Interviewer: What surface of the target does the binder cover?

Designer: The target is a fluoroacetyl-CoA-specific thioesterase-like domain-containing protein from the Terrabacteria group. The patch spans its N-terminal loop, a helix with the loop that follows, and neighbouring strands. No affinity measurements back this discussion; structures and outcomes alike are computed.

Interviewer: The target sequence is: MVPGLVNECQLLVREENTATHLGSGDVSALATPEMIRLMEKASVAAVDPLLPEGYKTVGILVNVRHLAATPMGMEVKVRAELAEVDGRRLVFRVEAHDEVEKVGEGEHHRMIIDAKKFGEKVGKKGSPHKFGPDSHHLQI

The starting binder, a 68-residue minibinder, is: DNESEFSRNIKERLEQLFKYLYLLLREELSEEEAREEMEKAIREFAEEFGEDYEELLKMFEKFMESFS

Computed backbone of the complex, before any changes:
């Protein structure tokens, strides 16, 4: 495998990864949010080590199908491939397989951000907009 | 050869990423500073993933010629 633009990671399904544990159902099988987390993890690992210091990616879209259940005690492997670069938007193709079959597939988009500037923007959202001579305040 | 076509596709995406990263750095840094940061990032990538630093650097330098 060519590292860097394709990444794989895996997970042995345990109680903490199941729909029962996460409150999304009563079935001892891999929860959909956990499959998605693994897909995101693989996507981050494929690109973030390449970025200059101070830059990271943030997720902006998840469009995936969970095609089959994986029981507790079985391994799931996820593959993420960088399929398109559109400015700072990165498109990943993601797939998940267990020991029997493909169990997930779709797309995940990430955006390259300056971590400091992004953190400042998020911090401003946590502070109410204040009146000033030239400011416009929002009703909602 | 399938390996050749797969390798070419990966290199094209990596080249696109290098181009964007360079331009992103140039928003804050001089050409010389941005080039240094890119070379550092390429070295760290090569070390982390066991890739050939000189091959990746040649790819980046080829891209940089388009800005002359």
């Amino acid at each position: 495998m060519v590292p860097g633009l394709v990444n794989e990671c895996q997970l042995l399904v345990r109680e903490e990864n199941t729909a029962t544990h996460l409150g999304s159902g009563d079935v001892s099988a891999l929860a959909t949010p956990e499959m998605i987390r693994l897909m995101e993890k693989a996507s981050v690992a494929a690109v973030d080590p390449l970025l200059p210091e101070g830059y990271k990616t943030v997720g902006i879209l998840v469009n995936v199908r969970h095609l089959a259940a994986t029981p507790m005690g079985m391994e799931v492997k996820v593959r993420a491939e960088l399929a398109e670069v559109d400015g700072r938007r990165l498109v990943f193709r993601v797939e998940a397989h267990d020991e029997v079959e493909k169990v997930g597939e779709g797309e995940h988009h990430r955006m390259i951000i300056d971590a400091k500037k992004f953190g400042e923007k998020v911090g401003k959202k946590g502070s109410p907009h204040k009146f000033g001579p030239d400011s416009h305040h929002l009703q909602i | 050869d399938n390996e050749s076509e797969f390798s070419r596709n990966i290199k094209e995406r990596l080249e696109q990423l290098f181009k964007y990263l360079y331009l992103l750095l140039r928003e804050e840094l001089s050409e010389e500073e941005a080039r240094e940061e890119m070379e550092k990032a390429i070295r760290e990538f090569a070390e982390e993933f066991g890739e050939d630093y000189e091959e990746l650097l040649k790819m980046f330098e080829k891209f940089m010629e388009s800005f002359s």

Each candidate edits the parent sequence, the best binder so far. The start has no reliable pose, so the contacts of Glu44, in its second helix, are unknown. Verdict on E44R?

Designer: Predicted beneficial, and it becomes the parent sequence. Arg44 rests on target Leu50 and hydrogen-bonds to the Leu51 backbone. A positive charge may suit a stretch flanked by target Asp48 and Glu53.

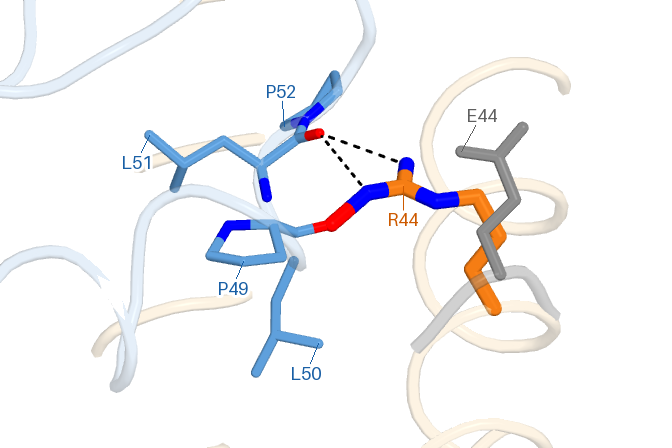
E44R beside target Leu50 and Leu51, with the old side chain gray, the new one orange and target residues blue. Throughout, dashed lines are the polar contacts of just the one model drawn; the discussion ignores those that don't recur across predictions.

Interviewer: F6Y with R44I changes that arginine and first-helix Phe6, which grazes target Val6, Arg79 and Glu81. Does the binder attach better?

Designer: No, less well in the prediction, with no dependable pose. Isoleucine cannot make arginine's side-chain hydrogen bond, though either edit could be responsible.

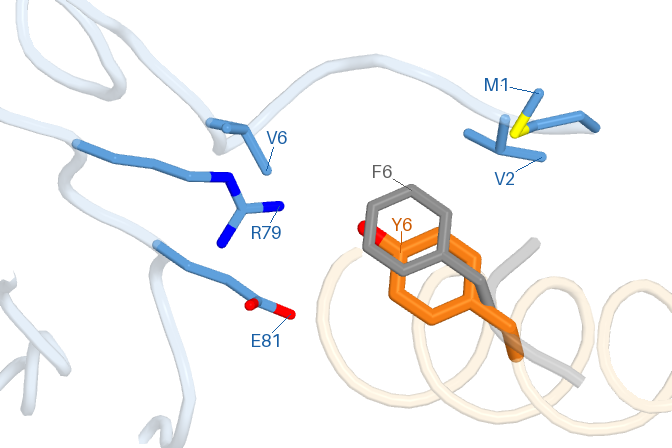
F6Y near target Val6, Arg79 and Glu81.

Interviewer: In the first helix, Gln16 lies against target Val85, and Leu21 against Leu51 and Pro52. Does Q16H with L21Q damage binding?

Designer: It does; predicted binding suffers badly, and placement becomes uncertain. I suspect the polar glutamine on a hydrophobic patch, but it isn't tested alone.

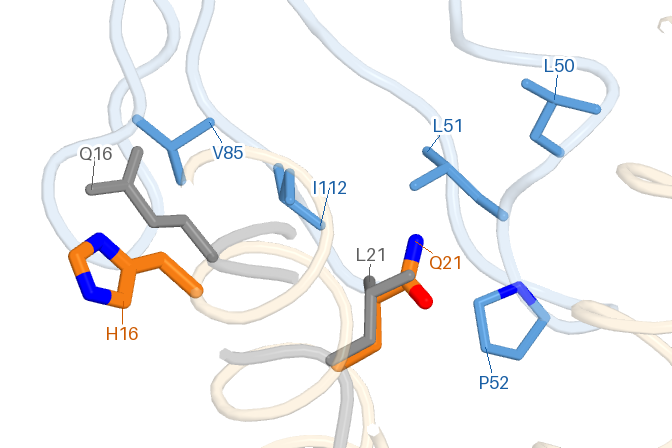
L21Q and Q16H with target Leu51, Pro52 and Val85.

Interviewer: One turn along, Leu25 meets target Pro52 and Tyr55. Is L25F enhancing, neutral or detrimental?

Designer: Strongly detrimental in the model, with no settled pose. Phenylalanine is hydrophobic too, so its larger, rigid shape probably fits poorly.

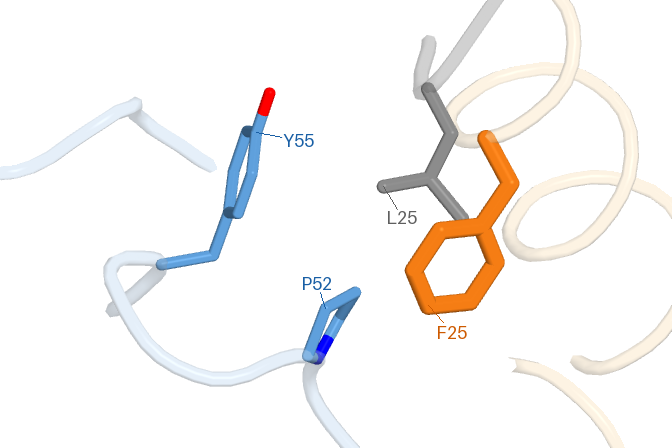
L25F beside target Pro52 and Tyr55.

Interviewer: Glu27 forms a salt bridge with target Arg88, while second-helix Phe45 covers Pro3, Gly4 and Leu50. Claim: E27I with F45I binds about as well as the parent sequence. True or false?

Designer: False; it is predicted to bind worse and lacks a trustworthy pose. A charge pair and a broad ring disappear together, and either might matter.

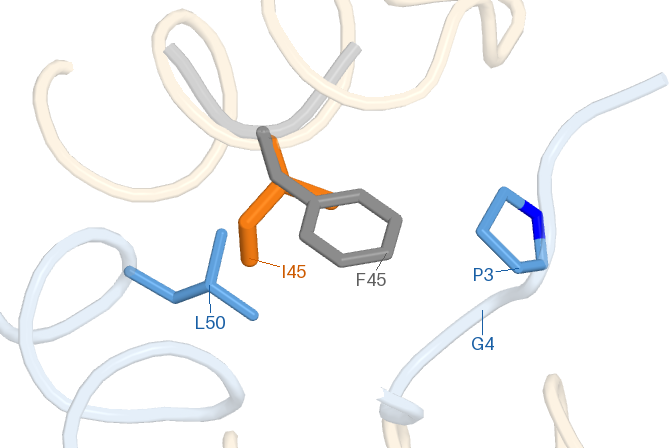
F45I near target Pro3, Gly4 and Leu50.

Interviewer: Arg13 leans on target Ala83 and hydrogen-bonds to its backbone, and Leu24 touches Tyr55. Do R13H and L24V tighten or loosen binding?

Designer: Loosen it, by the look of the prediction, and the pose is unresolved. Both replacements are shorter and may fail to reach their partners.

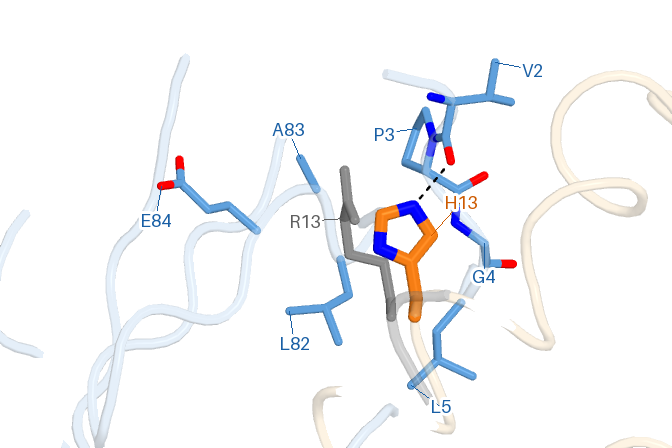
R13H near target Leu82, Ala83 and Glu84.

Interviewer: Back to Leu25, against target Pro52 and Tyr55. Verdict on L25A?

Designer: Predicted detrimental, again without a firm pose. Alanine presumably underfills the space that phenylalanine crowds.

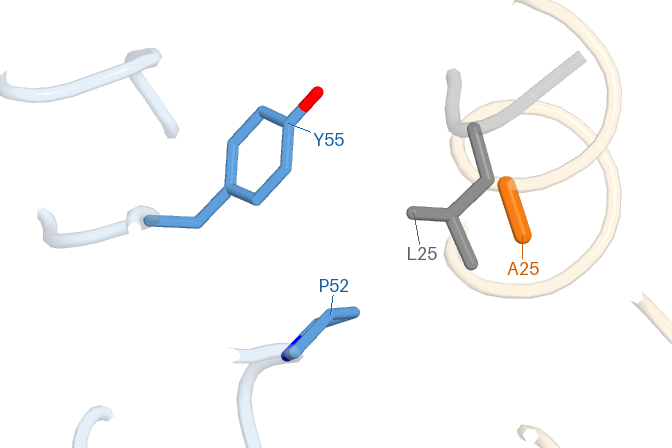
L25A beside target Pro52 and Tyr55.

Interviewer: First-helix Phe18 has no consistent contact with the target. Does the binder attach better after F18M?

Designer: Yes, the model says so, and the edit stays. Met18 reaches target Leu50, perhaps because a flexible chain can bend where a ring cannot.

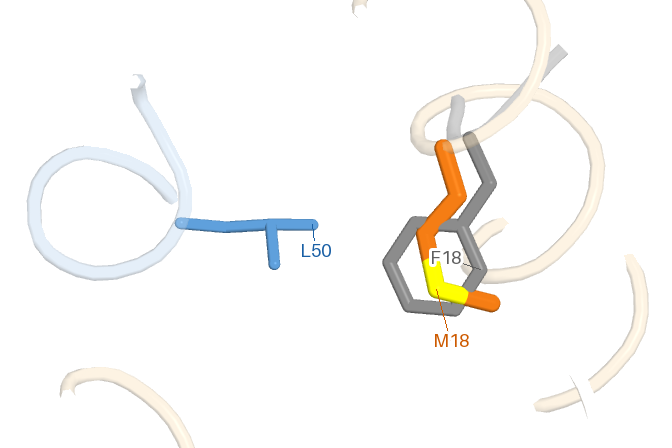
F18M with target Leu50.

Interviewer: Tyr20 contacts target Val85 and Gly87; Leu24 contacts Tyr55, Arg88 and Ile112; second-helix Phe49 contacts Gly4 and Pro49. Do Y20A, L24I and F49N together damage binding?

Designer: They don't; predicted binding improves, and all three carry forward. Ile24 keeps the same partners, Ala20 only brushes its own, Asn49 has none lasting, and binder Glu48 leaves target Pro49. These contacts don't explain the gain.

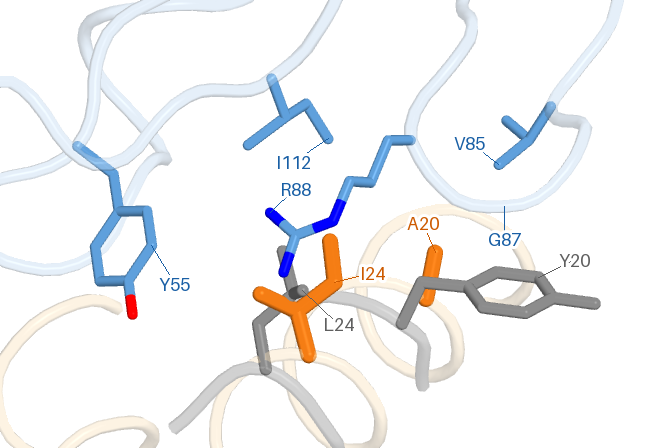
L24I and Y20A with target Tyr55, Val85, Gly87, Arg88 and Ile112.

Interviewer: Gln16 still lies against target Val85. How would you classify Q16E?

Designer: Neutral in the prediction, so glutamine stays. Glu16 keeps that contact, while binder Leu14 and Leu56 pick up target Pro3. The similar shape may matter more than the charge.

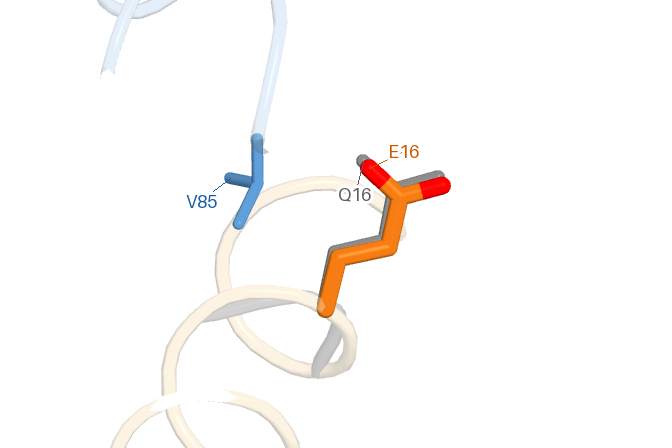
Q16E beside target Val85.

Interviewer: Leu17 touches target Leu50, Ala20 skims Val85 and Gly87, and second-helix Ala41 touches Pro52. Claim: combining L17R, A20G and A41F leaves binding about equal. True or false?

Designer: False; computed binding is far worse, with no credible pose. A charge among hydrophobic residues, a helix-weakening glycine and a bulky ring in a small space are all suspects.

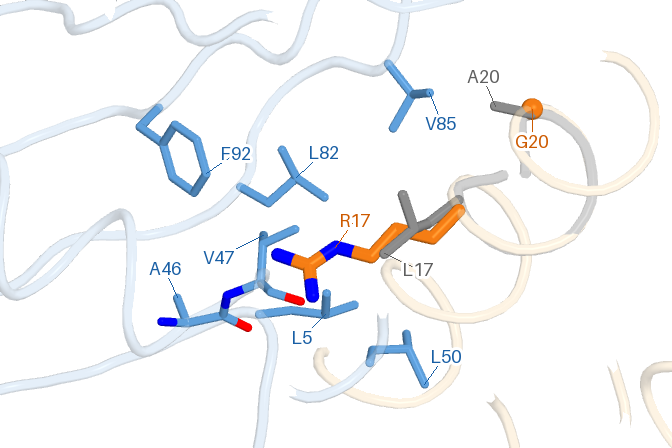
L17R and A20G laid onto the earlier design's pose, near target Val47, Leu50, Leu82 and Val85.

Interviewer: First-helix Asn9 has no regular partner, and Arg44 hydrogen-bonds to the backbone of target Leu51. With N9R and R44K, is binding tightened or loosened?

Designer: Tightened, as modelled, and both are kept. Arg9 forms a salt bridge with target Glu81, while Lys44 only grazes Pro49 and Leu51. The charge pair is the likelier contributor, though it isn't isolated.

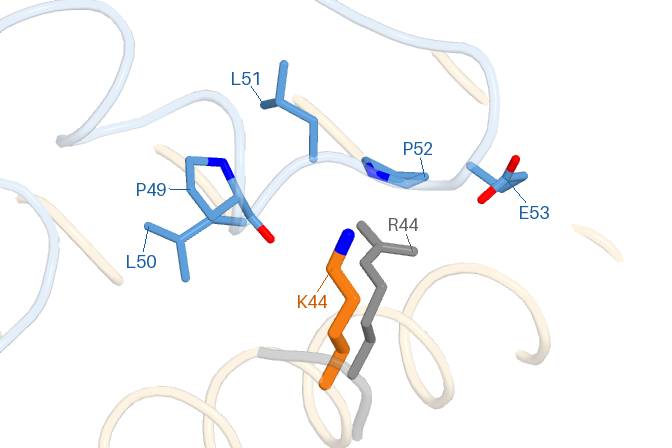
R44K near target Pro49, Leu51 and Glu53.

Interviewer: Ile10 sits against target Pro3, Val6 and Glu81, and Phe45 against Gly4 and Leu50. Verdict on I10N with F45Y?

Designer: Beneficial by prediction; this is the new parent sequence. Asn10 touches target Gly4 and hydrogen-bonds to the backbones of Pro3 and Leu5, while Tyr45 covers Pro3, Pro49 and Leu50. Binder Phe6, Leu56 and Met59 also gain contacts. An amide plausibly suits exposed loop backbone, but credit belongs to the pair.

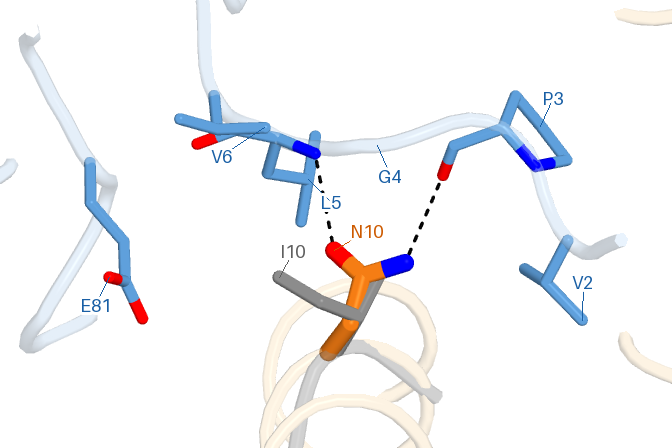
I10N near target Pro3, Gly4, Leu5 and Glu81.

Interviewer: Ile24 meets target Tyr55, Arg88 and Ile112, and Leu25 meets Pro52 and Tyr55. After I24M with L25G, does the binder attach better?

Designer: No, far less well in the model. Met24 keeps its partners, but Gly25 holds none, binder Ala41 loses target Pro52, and contacts along the target's N-terminal loop shift. Removing leucine is the likely cause, consistent with L25A.

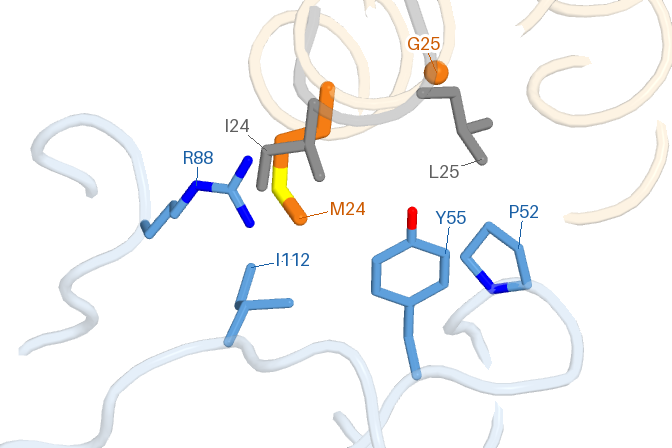
I24M and L25G with target Pro52, Tyr55, Arg88 and Ile112.

Interviewer: Lys44 now just brushes target Glu53. Does K44R damage binding?

Designer: It doesn't; predicted binding is stable, and lysine stays. Arginine regains the hydrogen bond to target Leu51's backbone without evident benefit, suggesting that either long, positive side chain serves.

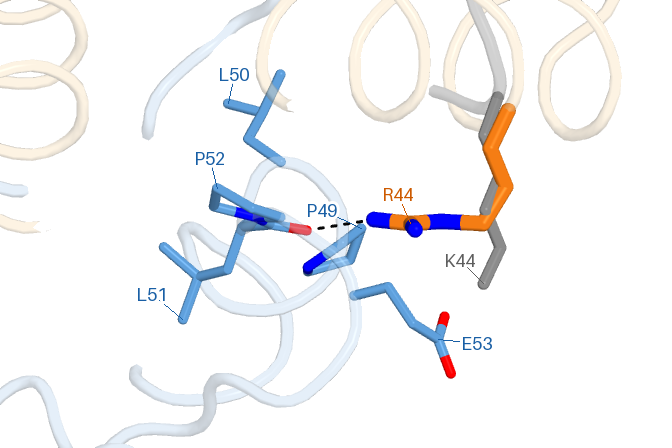
K44R near target Leu51 and Glu53.

Interviewer: Leu21 nestles against target Leu51, Pro52 and Ile112, and Glu27 pairs with Arg88. Is L21A with E27S enhancing, neutral or detrimental?

Designer: Heavily detrimental, as computed. Ala21 retains only target Pro52, and Ser27 scarcely reaches Arg88. Other contacts shuffle, with gains around target Leu50 and Pro52 and losses at Val2, Pro3 and Glu81. Losing hydrophobic bulk and a salt bridge together probably explains it.

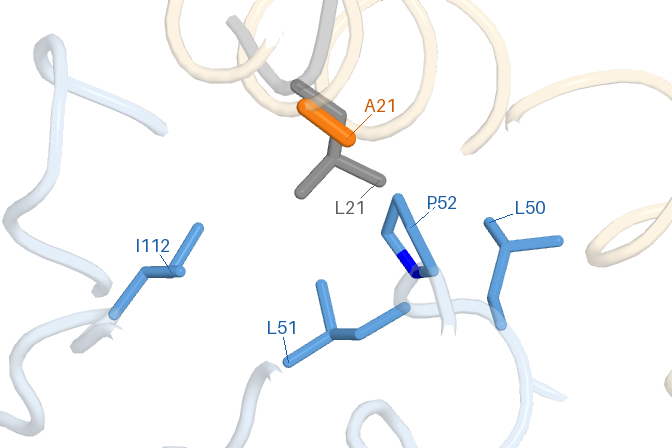
L21A with target Leu51, Pro52 and Ile112.

Interviewer: Second-helix Glu48 has no stable contact, and Glu51, in the following loop, grazes target Met1. Claim: E48V with E51Q binds about as well as the parent sequence. True or false?

Designer: False; it is predicted to bind better, and both edits stay. Val48 rests on target Pro49, while Gln51 lies against Met1 and hydrogen-bonds to the Val2 backbone. Binder Asn10 switches its hydrogen bonding to target Gly4, Phe6 and Leu17 gain contacts, and Ala41 loses Pro52. Uncharged side chains may better suit this largely nonpolar surface.

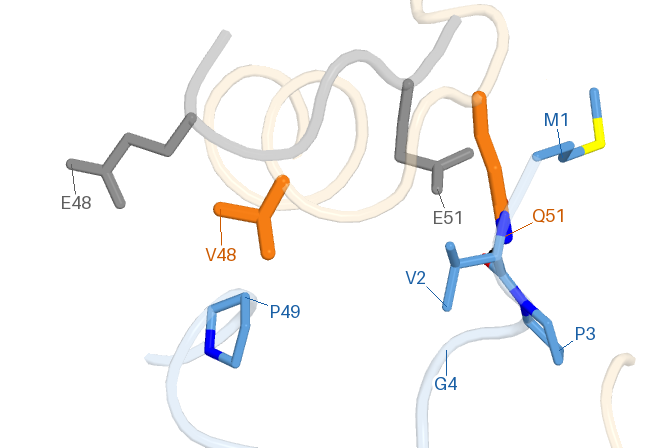
E51Q and E48V with target Met1, Val2 and Pro49.

Interviewer: Arg9 pairs with target Glu81, and Leu14 touches Leu5. Do R9Q and L14M tighten or loosen binding?

Designer: Loosen it, the prediction suggests. Met14 still touches target Leu5, but Gln9 finds no partner, and binder Phe6, Asn10 and Asn49 lose contacts with the N-terminal loop. I suspect the missing salt bridge, without excluding the methionine.

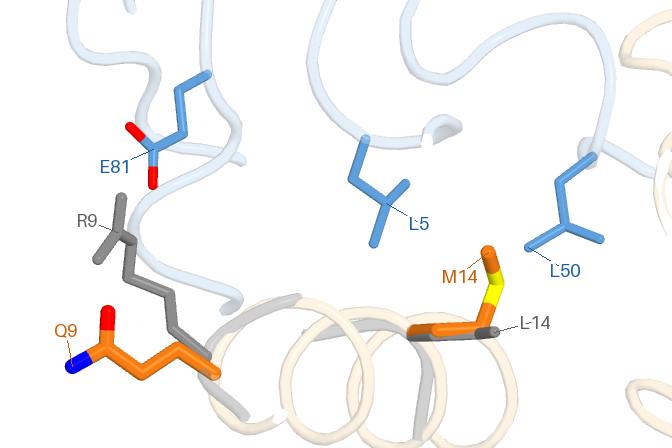
L14M and R9Q with target Leu5, Leu50 and Glu81.

Interviewer: Asn10 hydrogen-bonds to target Gly4's backbone, and Tyr45 covers Gly4, Leu5, Pro49 and Leu50. Verdict on N10I with Y45F?

Designer: Predicted neutral, so the parent sequence stands. Ile10 contacts target Val6 and Glu81, Phe45 keeps the same partners, and binder Asn49 loses its backbone hydrogen bond with Val2. This reverses an earlier favorable pair, so that advantage apparently depends on the surrounding sequence.

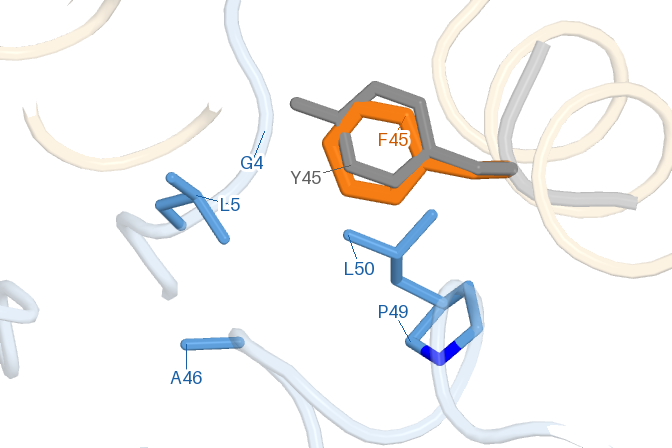
Y45F with target Gly4, Leu5, Pro49 and Leu50.

Interviewer: Which candidate is best overall?

Designer: The one that adds E48V and E51Q, also carrying N9R, I10N, F18M, Y20A, L24I, E44K, F45Y and F49N. Its predicted binding is far better than the start's, and its modelled interface is confident.

Its sequence is: DNESEFSRRNKERLEQLMKALYLILREELSEEEAREEMEKAIRKYAEVNGQDYEELLKMFEKFMESFS

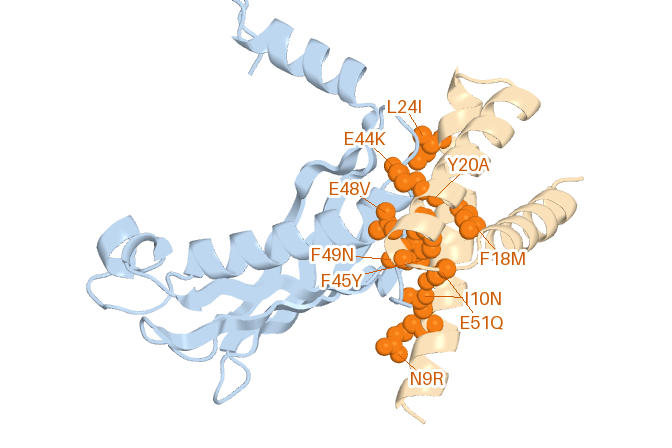
The final complex, with the target pale blue, the binder pale orange and side chains that differ from the start as orange spheres.

Interviewer: What does this target want from a binder?

Designer: The predictions favor a hydrophobic first-helix face: Leu17 on target Val47 and Leu50, Leu21 on Leu50 through Pro52 and Ile112, Ile24 on Tyr55 and Ile112, and Leu25 on Pro52 and Tyr55. Around it, binder Arg9, Glu27 and Glu28 pair with target Glu81, Arg88 and Lys117 respectively, though Glu28 is never varied. Binder Arg13 reaches the backbone of target Ala83.

From the second helix onward, they favor lysine or arginine at binder position 44, near target Leu51, and an aromatic ring at 45, over Pro49 and Leu50. Uncharged Val48, Asn49 and Gln51 complete the interface at target Pro49, Val2 and Met1.

The clearest thing to avoid is resizing binder Leu25 in either direction. Candidates that shrink Leu21, make Leu17 or Leu21 polar, shorten Arg13 or break the salt bridges also fare worse in the predictions, although those warnings rest on combined edits.